Biochemist: The target is the archaeal protein ArsC: MEKFSILFACIGNSCRSQMAEGIAKHLSKGKASIQSAGTKPEEKVTPFAVQVMKELGIDISHQKPKLITVDMLRVSTHFISMGRGVQESCPVPIGVPNVEDWDLEDPWGKDIQFFRKTRDNIKEKVEHLLKKLLD

The starting minibinder is: NEGELSEEEKEERERRERREFSLRLFHQLIFDLAEDANYDEVDMAIRRAVEYGLISKEKGRRVRKELRKVRKMGSRERAYRRFKRHVKRVFGIQ

The two are predicted to dock like this:
């Protein structure tokens, strides 16, 4: 099996894609290259995202929103968009062989219970993806 | 509804900005791939750009036609320069 390179994308790169990156890095144990990015990155990961991930024992407070680049697209084997806002606004995942859209509702502006639900949905999808790719 | 029109105008501006960003990424990507003679990947990128509505079917067809011509050339450097010039002309890039 060749090493996989997964790019999680949303507009702000501050909630969904950051949580996905954190979960995927934790579960892949270095067997896959994991990145996240956005088309209009925020300044920092949302505090609620950091909090709900800490509840799982995963520290994403060091992660930073960043702009998607051509180099990320060229090296990625998988492009995962977080949801409808990302689909309407994200760069077309041109040049990436495998594309998925997880259609996750944007938790921005919602309460912490919504962030927990989003985190749990992301965790399930990451587990499924990594099982398919690494098993 | 005047409030909805204001919100729609904000969404339209943001959508336009993200589309412009996506076009810059697309052009950068196909230039990089063409320079490396990764022609199958160039073709895939063009087809996907058409599929997602980033570029028109007509412009996609024209660029893919040129791609088929340049990939037959014996000089990669000349093929790249010809392809890049054609793409810039089709899309109005400086």
């Amino acid at each position: 099996m060749e090493k996989f390179s997964i790019l999680f994308a949303c507009i702000g790169n501050s909630c969904r894609s950051q949580m996905a990156e954190g979960i995927a890095k934790h579960l892949s144990k270095g067997k896959a290259s994991i990145q996240s990015a956005g088309t209009k990155p925020e300044e920092k990961v949302t505090p609620f995202a950091v909090q709900v991930m800490k509840e799982l024992g995963i520290d994403i407070s060091h992660q930073k929103p960043k702009l998607i680049t051509v180099d990320m697209l060229r090296v990625s084997t998988h492009f995962i968009s977080m949801g409808r806002g990302v689909q309407e606004s994200c760069p077309v995942p041109i040049g990436v062989p495998n594309v998925e859209d997880w259609d996750l509702e944007d938790p921005w502006g919602k309460d912490i219970q919504f962030f927990r639900k989003t985190r749990d949905n992301i965790k399930e999808k990451v587990e499924h993806l990594l099982k398919k790719l690494l098993d | 509804n005047e409030g909805e029109l204001s919100e729609e105008e904000k969404e339209e501006r943001e959508r336009r900005e993200r589309r412009e960003f996506s076009l810059r990424l697309f052009h950068q990507l196909i230039f990089d791939l063409a320079e490396d003679a990764n022609y199958d990947e160039v073709d895939m990128a063009i087809r996907r750009a058409v599929e997602y509505g980033l570029i028109s079917k007509e412009k996609g067809r024209r660029v893919r036609k040129e791609l088929r011509k340049v990939r037959k050339m014996g000089s990669r450097e000349r093929a790249y320069r010809r392809f890049k010039r054609h793409v810039k002309r089709v899309f109005g890039i400086q």

All structures and binding effects here, however plausible, are predicted rather than measured.

What does F21M/L54F do to the binder?

Structural biologist: F21 rests against target T39, L67, I68 and P91, while L54 has no steady partner. The pair is predicted to be strongly deleterious, leaving no reliable pose to interpret.

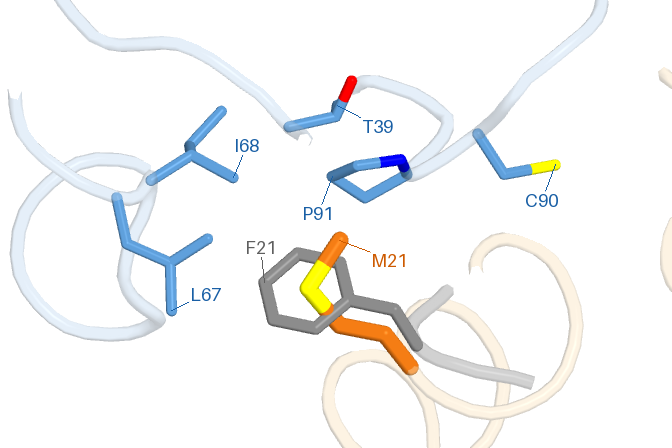
F21M beside target T39, L67, I68 and P91, with the old side chain gray, the new one orange and target residues blue. These views use one predicted model apiece and draw its polar contacts as dashes; the text follows the consensus of the predictions, so the two can differ.

Biochemist: What about L25N/F26E?

Structural biologist: L25 touches target T69 and P91, and F26 touches I94. Predicted binding is severely impaired. The pose is uncertain, but polar groups probably suit this largely nonpolar patch poorly.

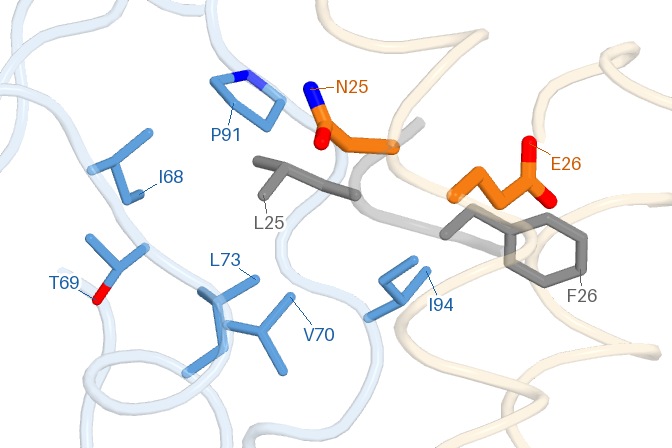
L25N/F26E laid onto the earlier pose, near target T69, P91 and I94.

Biochemist: And F21Y/L54V?

Structural biologist: This adds a hydroxyl to the ring lying against target L67 and I68, and shortens the binder's loop residue. It is predicted to impair binding greatly, with no dependable contacts to explain why.

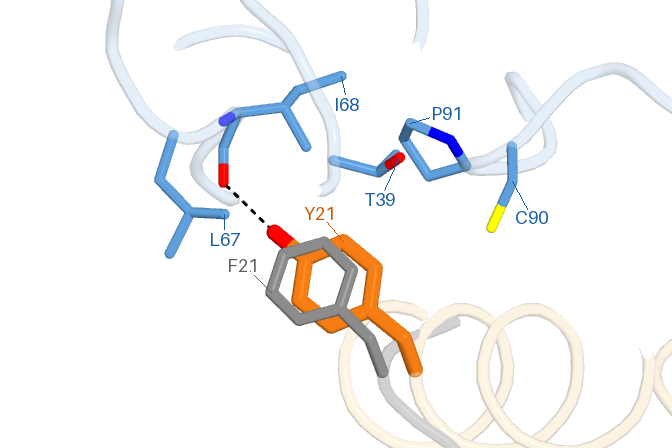
F21Y near target T39, L67, I68 and P91.

Biochemist: How does L29V/Y52H fare?

Structural biologist: L29 meets target V70, R74 and I94, and Y52 lies against V92 and P93. The prediction is strongly deleterious. No clear pose emerges, though both smaller side chains may cover less surface.

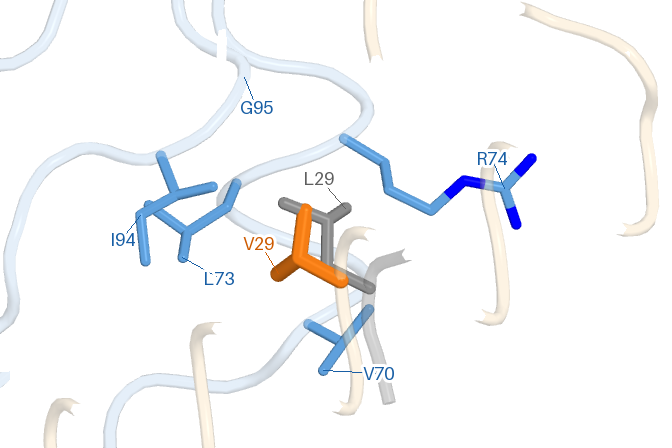
L29V near target V70, R74 and I94.

Biochemist: What happens with L25Y/F26I?

Structural biologist: These replace the side chains touching target T69, P91 and I94. Binding is predicted to be badly impaired. The binder cannot be placed reliably, so the cause stays open.

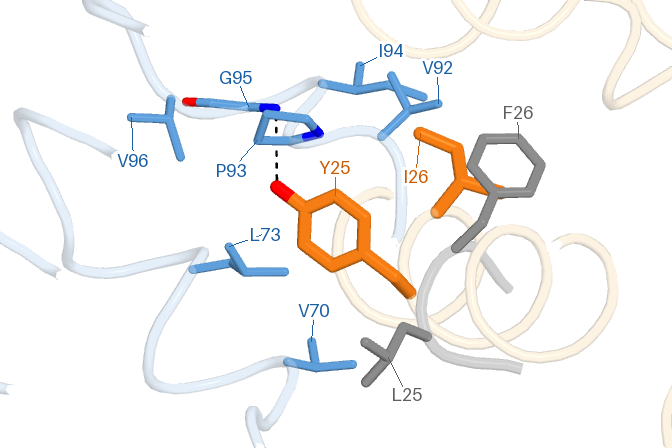
L25Y/F26I near target V70, L73 and I94.

Biochemist: And F21W/L33K?

Structural biologist: F21 sits on the target loops around T39 and I68, while L33 only grazes R74. This variant is predicted to be highly deleterious. Without a trustworthy pose, I cannot separate the larger ring from the added charge.

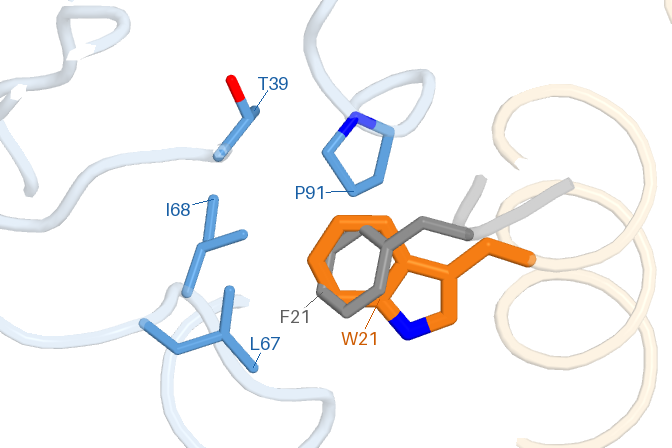
F21W near target T39, L67, I68 and P91.

Biochemist: What about M44F/R48Q, in the binder's second helix?

Structural biologist: M44 touches target G95. R48 leans on I94 and hydrogen bonds to the target backbone at P93, V96 and P97. The pair is predicted to improve binding and replaces the starting design as the reference on which variants are built.

F44 covers target G95 and P97, Q48 keeps I94 and bonds to the G95 and V96 backbone, and binder Y52 gains I94. A ring against proline and an amide against exposed backbone plausibly suit this loop, though neither substitution can be credited alone.

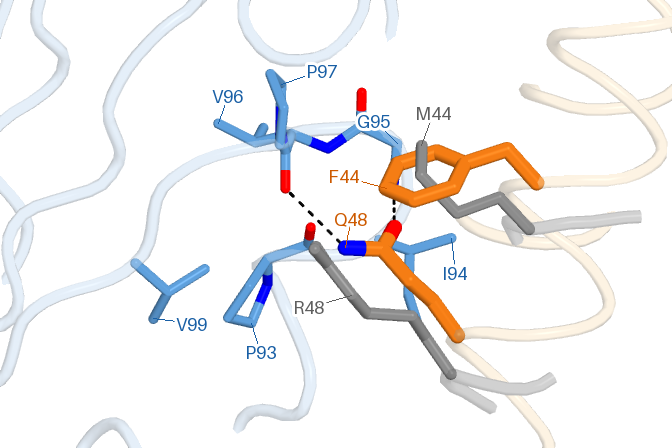
M44F/R48Q along target P93 to P97.

Biochemist: From that reference, what does L29M/L33M do?

Structural biologist: L29 contacts target V70, R74 and I94, and L33 now rests on R74. The change is predicted to be deleterious. Those contacts persist and M29 adds target L73, so perhaps methionine's flexibility costs more than its reach gains.

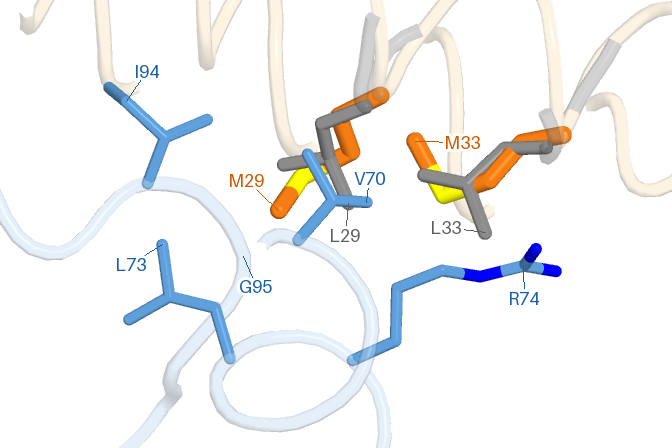
L29M/L33M near target V70, L73, R74 and I94.

Biochemist: And F26T/A45G?

Structural biologist: F26 lies against target I94, which A45 just brushes. The substitutions are predicted to impair binding. Both contacts survive, but threonine offers less nonpolar surface, and glycine may loosen the second helix.

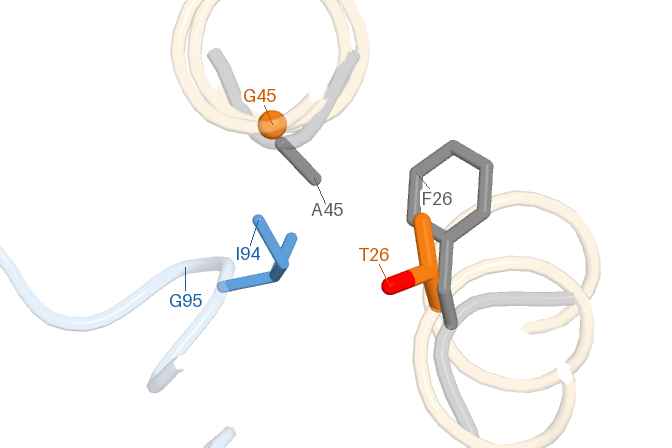
F26T/A45G near target I94 and G95.

Biochemist: How about L25M/L33F?

Structural biologist: In this reference, L25 touches target T69 and L73, and L33 touches R74. The predicted effect is deleterious. M25 adds target I68, V70 and P91, and F33 keeps R74, while binder Q48 loses I94. These contacts do not clearly explain the decline.

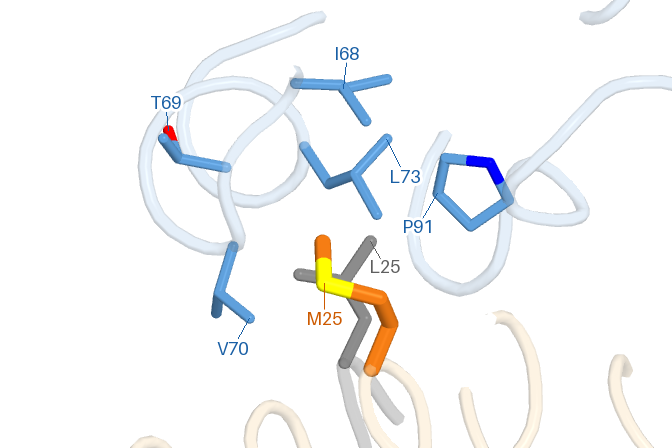
L25M near target I68, T69, V70, L73 and P91.

Biochemist: What does R18L/L25Y give?

Structural biologist: R18 skims target I11, T39 and S89, while L25 sits on T69 and L73. Modelled binding is sharply impaired. L18 meets target T39 and E88 through P91, and Y25 touches V70, L73 and I94, bonding to the I94 backbone. However, binder L33 loses R74 and Y52 loses P93, so the new packing may disturb the fit elsewhere.

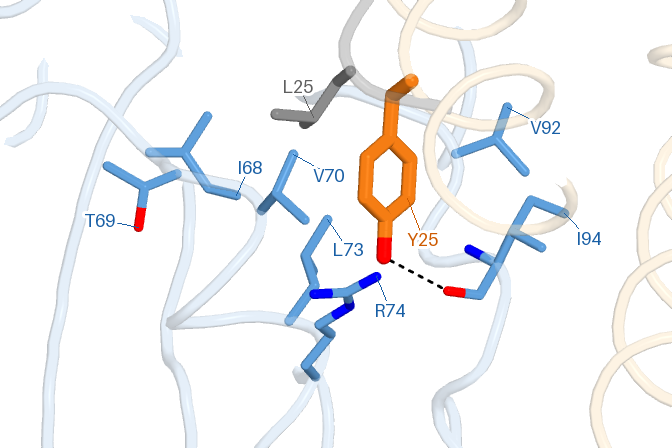
L25Y near target V70, L73 and I94.

Biochemist: And Q28M/F44L?

Structural biologist: Q28 touches target V70, and F44 spans G95 and P97. This pair is predicted to be deleterious. M28 keeps V70, but L44 holds only P97 and binder Y52 loses I94, suggesting poorer coverage of the target loop.

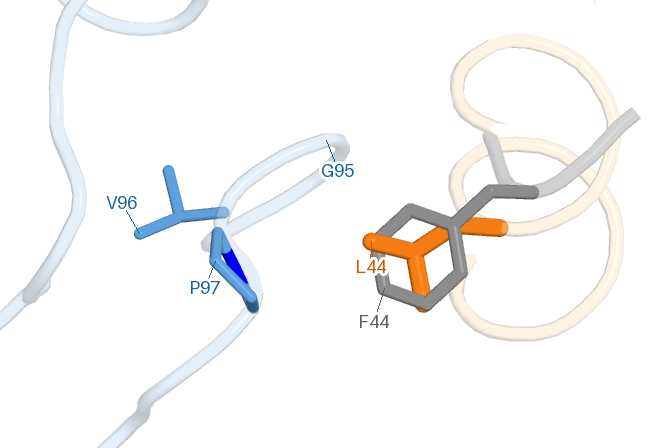
F44L near target G95, V96 and P97.

Biochemist: What about R18K/A45L?

Structural biologist: Both original residues make glancing contacts, R18 around target S89 and A45 at I94. The variant is predicted to impair binding severely. K18 brushes target E88, S89 and C90, while L45 presses on I94. Crowding is possible, but the contacts do not establish it.

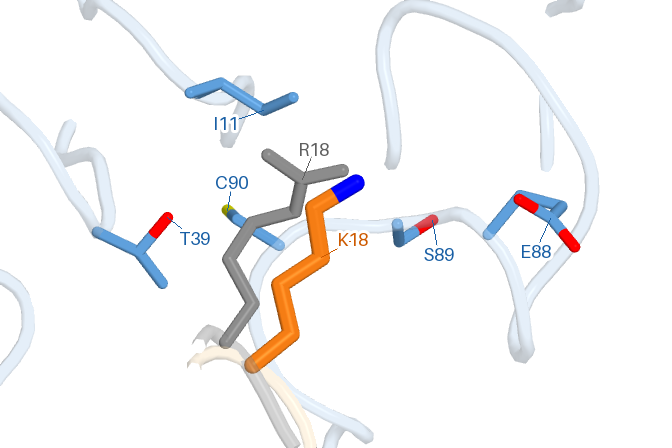
R18K near target I11, T39, E88, S89 and C90.

Biochemist: How does L25D/Q48Y compare?

Structural biologist: L25 meets target T69 and L73, while Q48 touches I94 and bonds to the G95 and V96 backbone. The prediction is strongly deleterious, with no settled pose. Aspartate may bury a charge, and tyrosine probably cannot reproduce the amide's hydrogen bonds.

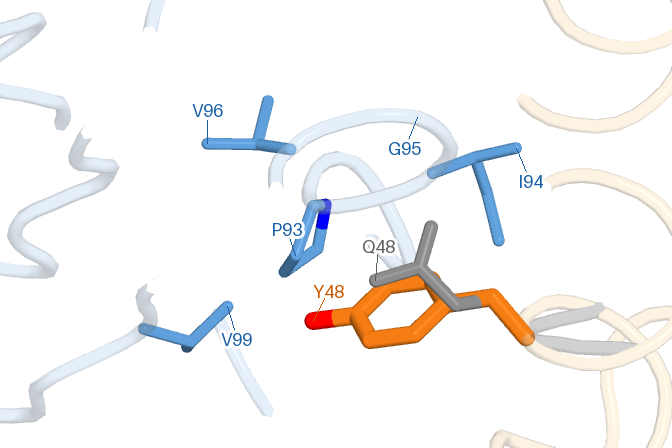
Q48Y laid onto the earlier pose, near target I94, G95 and V96.

Biochemist: And D32E/D36E?

Structural biologist: D32 touches target V70 and lies near the like-charged D71, while D36 forms a salt bridge with R74. The pair is predicted to be beneficial and is carried into the reference.

Both glutamates bridge to target R74, although E32 stays near D71 and binder L33 loses its R74 contact. The longer side chains may reach the arginine more comfortably. A bridge from position 32 is no guarantee, since one also appears with R18L/L25Y and Q28M/F44L.

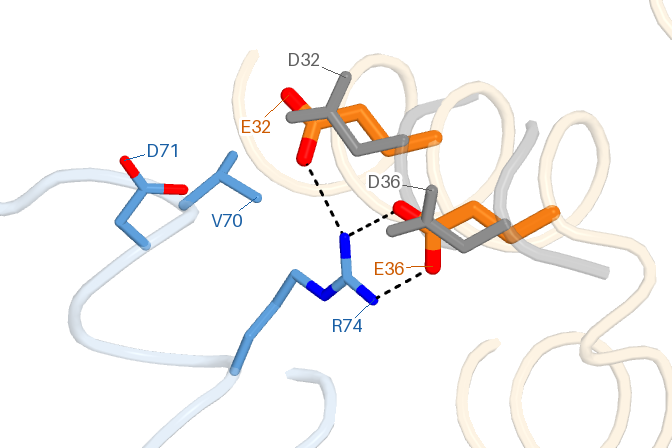
D32E/D36E near target V70, D71 and R74.

Biochemist: What happens with F26L/E32K?

Structural biologist: F26 rests on target I94, and E32 pairs with R74. Binding is predicted to be greatly impaired. L26 keeps I94, and K32 bridges to target D71 but brings positive charge beside R74. That repulsion, the lost ring or both may be responsible.

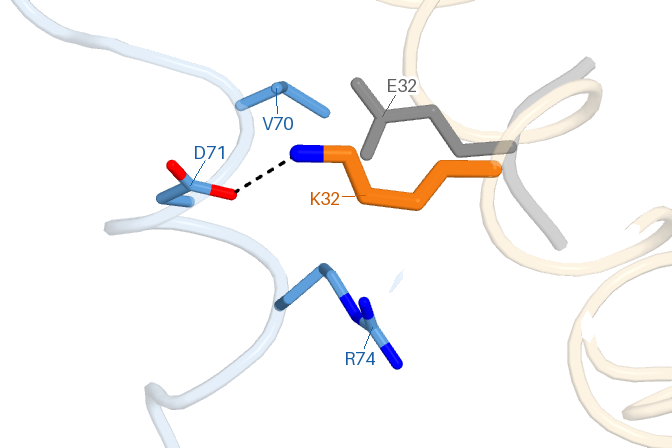
E32K near target V70, D71 and R74.

Biochemist: And S22L/L29F?

Structural biologist: Here S22 touches target V92, and L29 touches V70, R74 and I94. The variant is predicted to improve binding and becomes the reference.

L22 meets target T39 instead, and F29 adds L73 and G95 to the leucine's partners. Binder L25 gains I68 and I94, and L33 regains R74. Together, the larger side chains seem to fill the space between the target's helix and loops better.

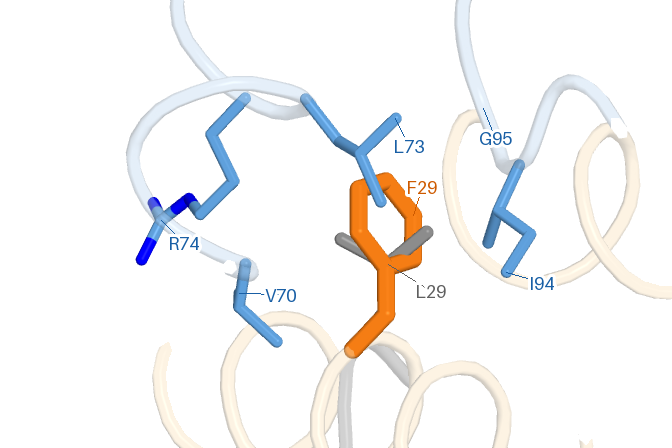
L29F near target V70, L73, R74, I94 and G95.

Biochemist: What about F44L/Q48V?

Structural biologist: F44 now covers target G95 through P97, while Q48 touches P93 and bonds to the G95 and V96 backbone. The change is predicted to be highly deleterious. No reliable pose results, but valine's side chain cannot make those bonds, which may contribute.

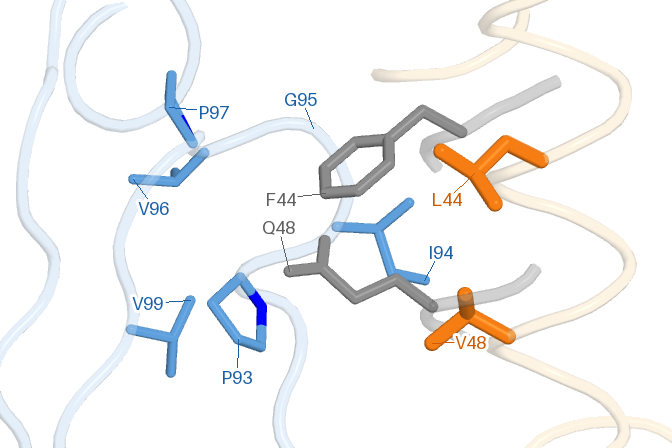
F44L/Q48V along target P93 to P97.

Biochemist: And F21L/Q48M?

Structural biologist: F21 lies on target T39, L67 and I68, and Q48 holds the backbone of G95 and V96. Predicted binding is heavily impaired. The placement is uncertain, and losing either the ring or the amide could matter.

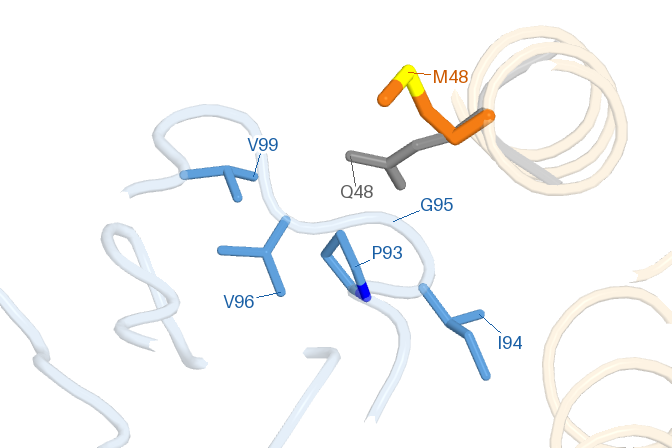
Q48M laid onto the earlier pose, near target P93, G95 and V96.

Biochemist: Which design comes out best overall?

Structural biologist: The one carrying S22L/L29F/D32E/D36E/M44F/R48Q, which is predicted to improve binding greatly over the start and has a confidently modelled interface: NEGELSEEEKEERERRERREFLLRLFHQFIFELAEEANYDEVDFAIRQAVEYGLISKEKGRRVRKELRKVRKMGSRERAYRRFKRHVKRVFGIQ

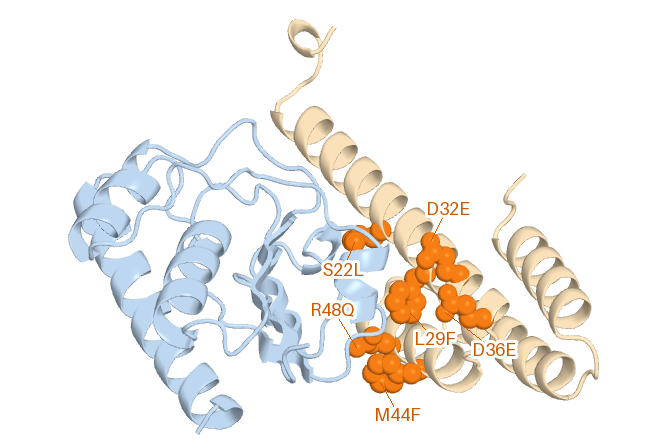
The final complex, with the target pale blue, the binder pale orange and side chains that differ from the start as orange spheres.

Biochemist: So what does this target want from a binder?

Structural biologist: The predictions favor a nonpolar face on the first helix: F21 and L22 against target T39, with F21 also on L67 and I68, L25 and F29 across V70, L73 and I94, and F26 on I94. Further along, they favor glutamates at 32 and 36 for target R74. On the second helix, they favor aromatic F44 and Y52 against the target loop from V92 to P97, with Q48 bonding to its backbone.

They disfavor variants that replace binder F21, L25 or F26, shrink F44, put a nonpolar or aromatic residue at 48, or make 32 positive. Extra contacts alone do not ensure better predicted binding, and because every substitution comes paired with another, each positional preference remains an inference.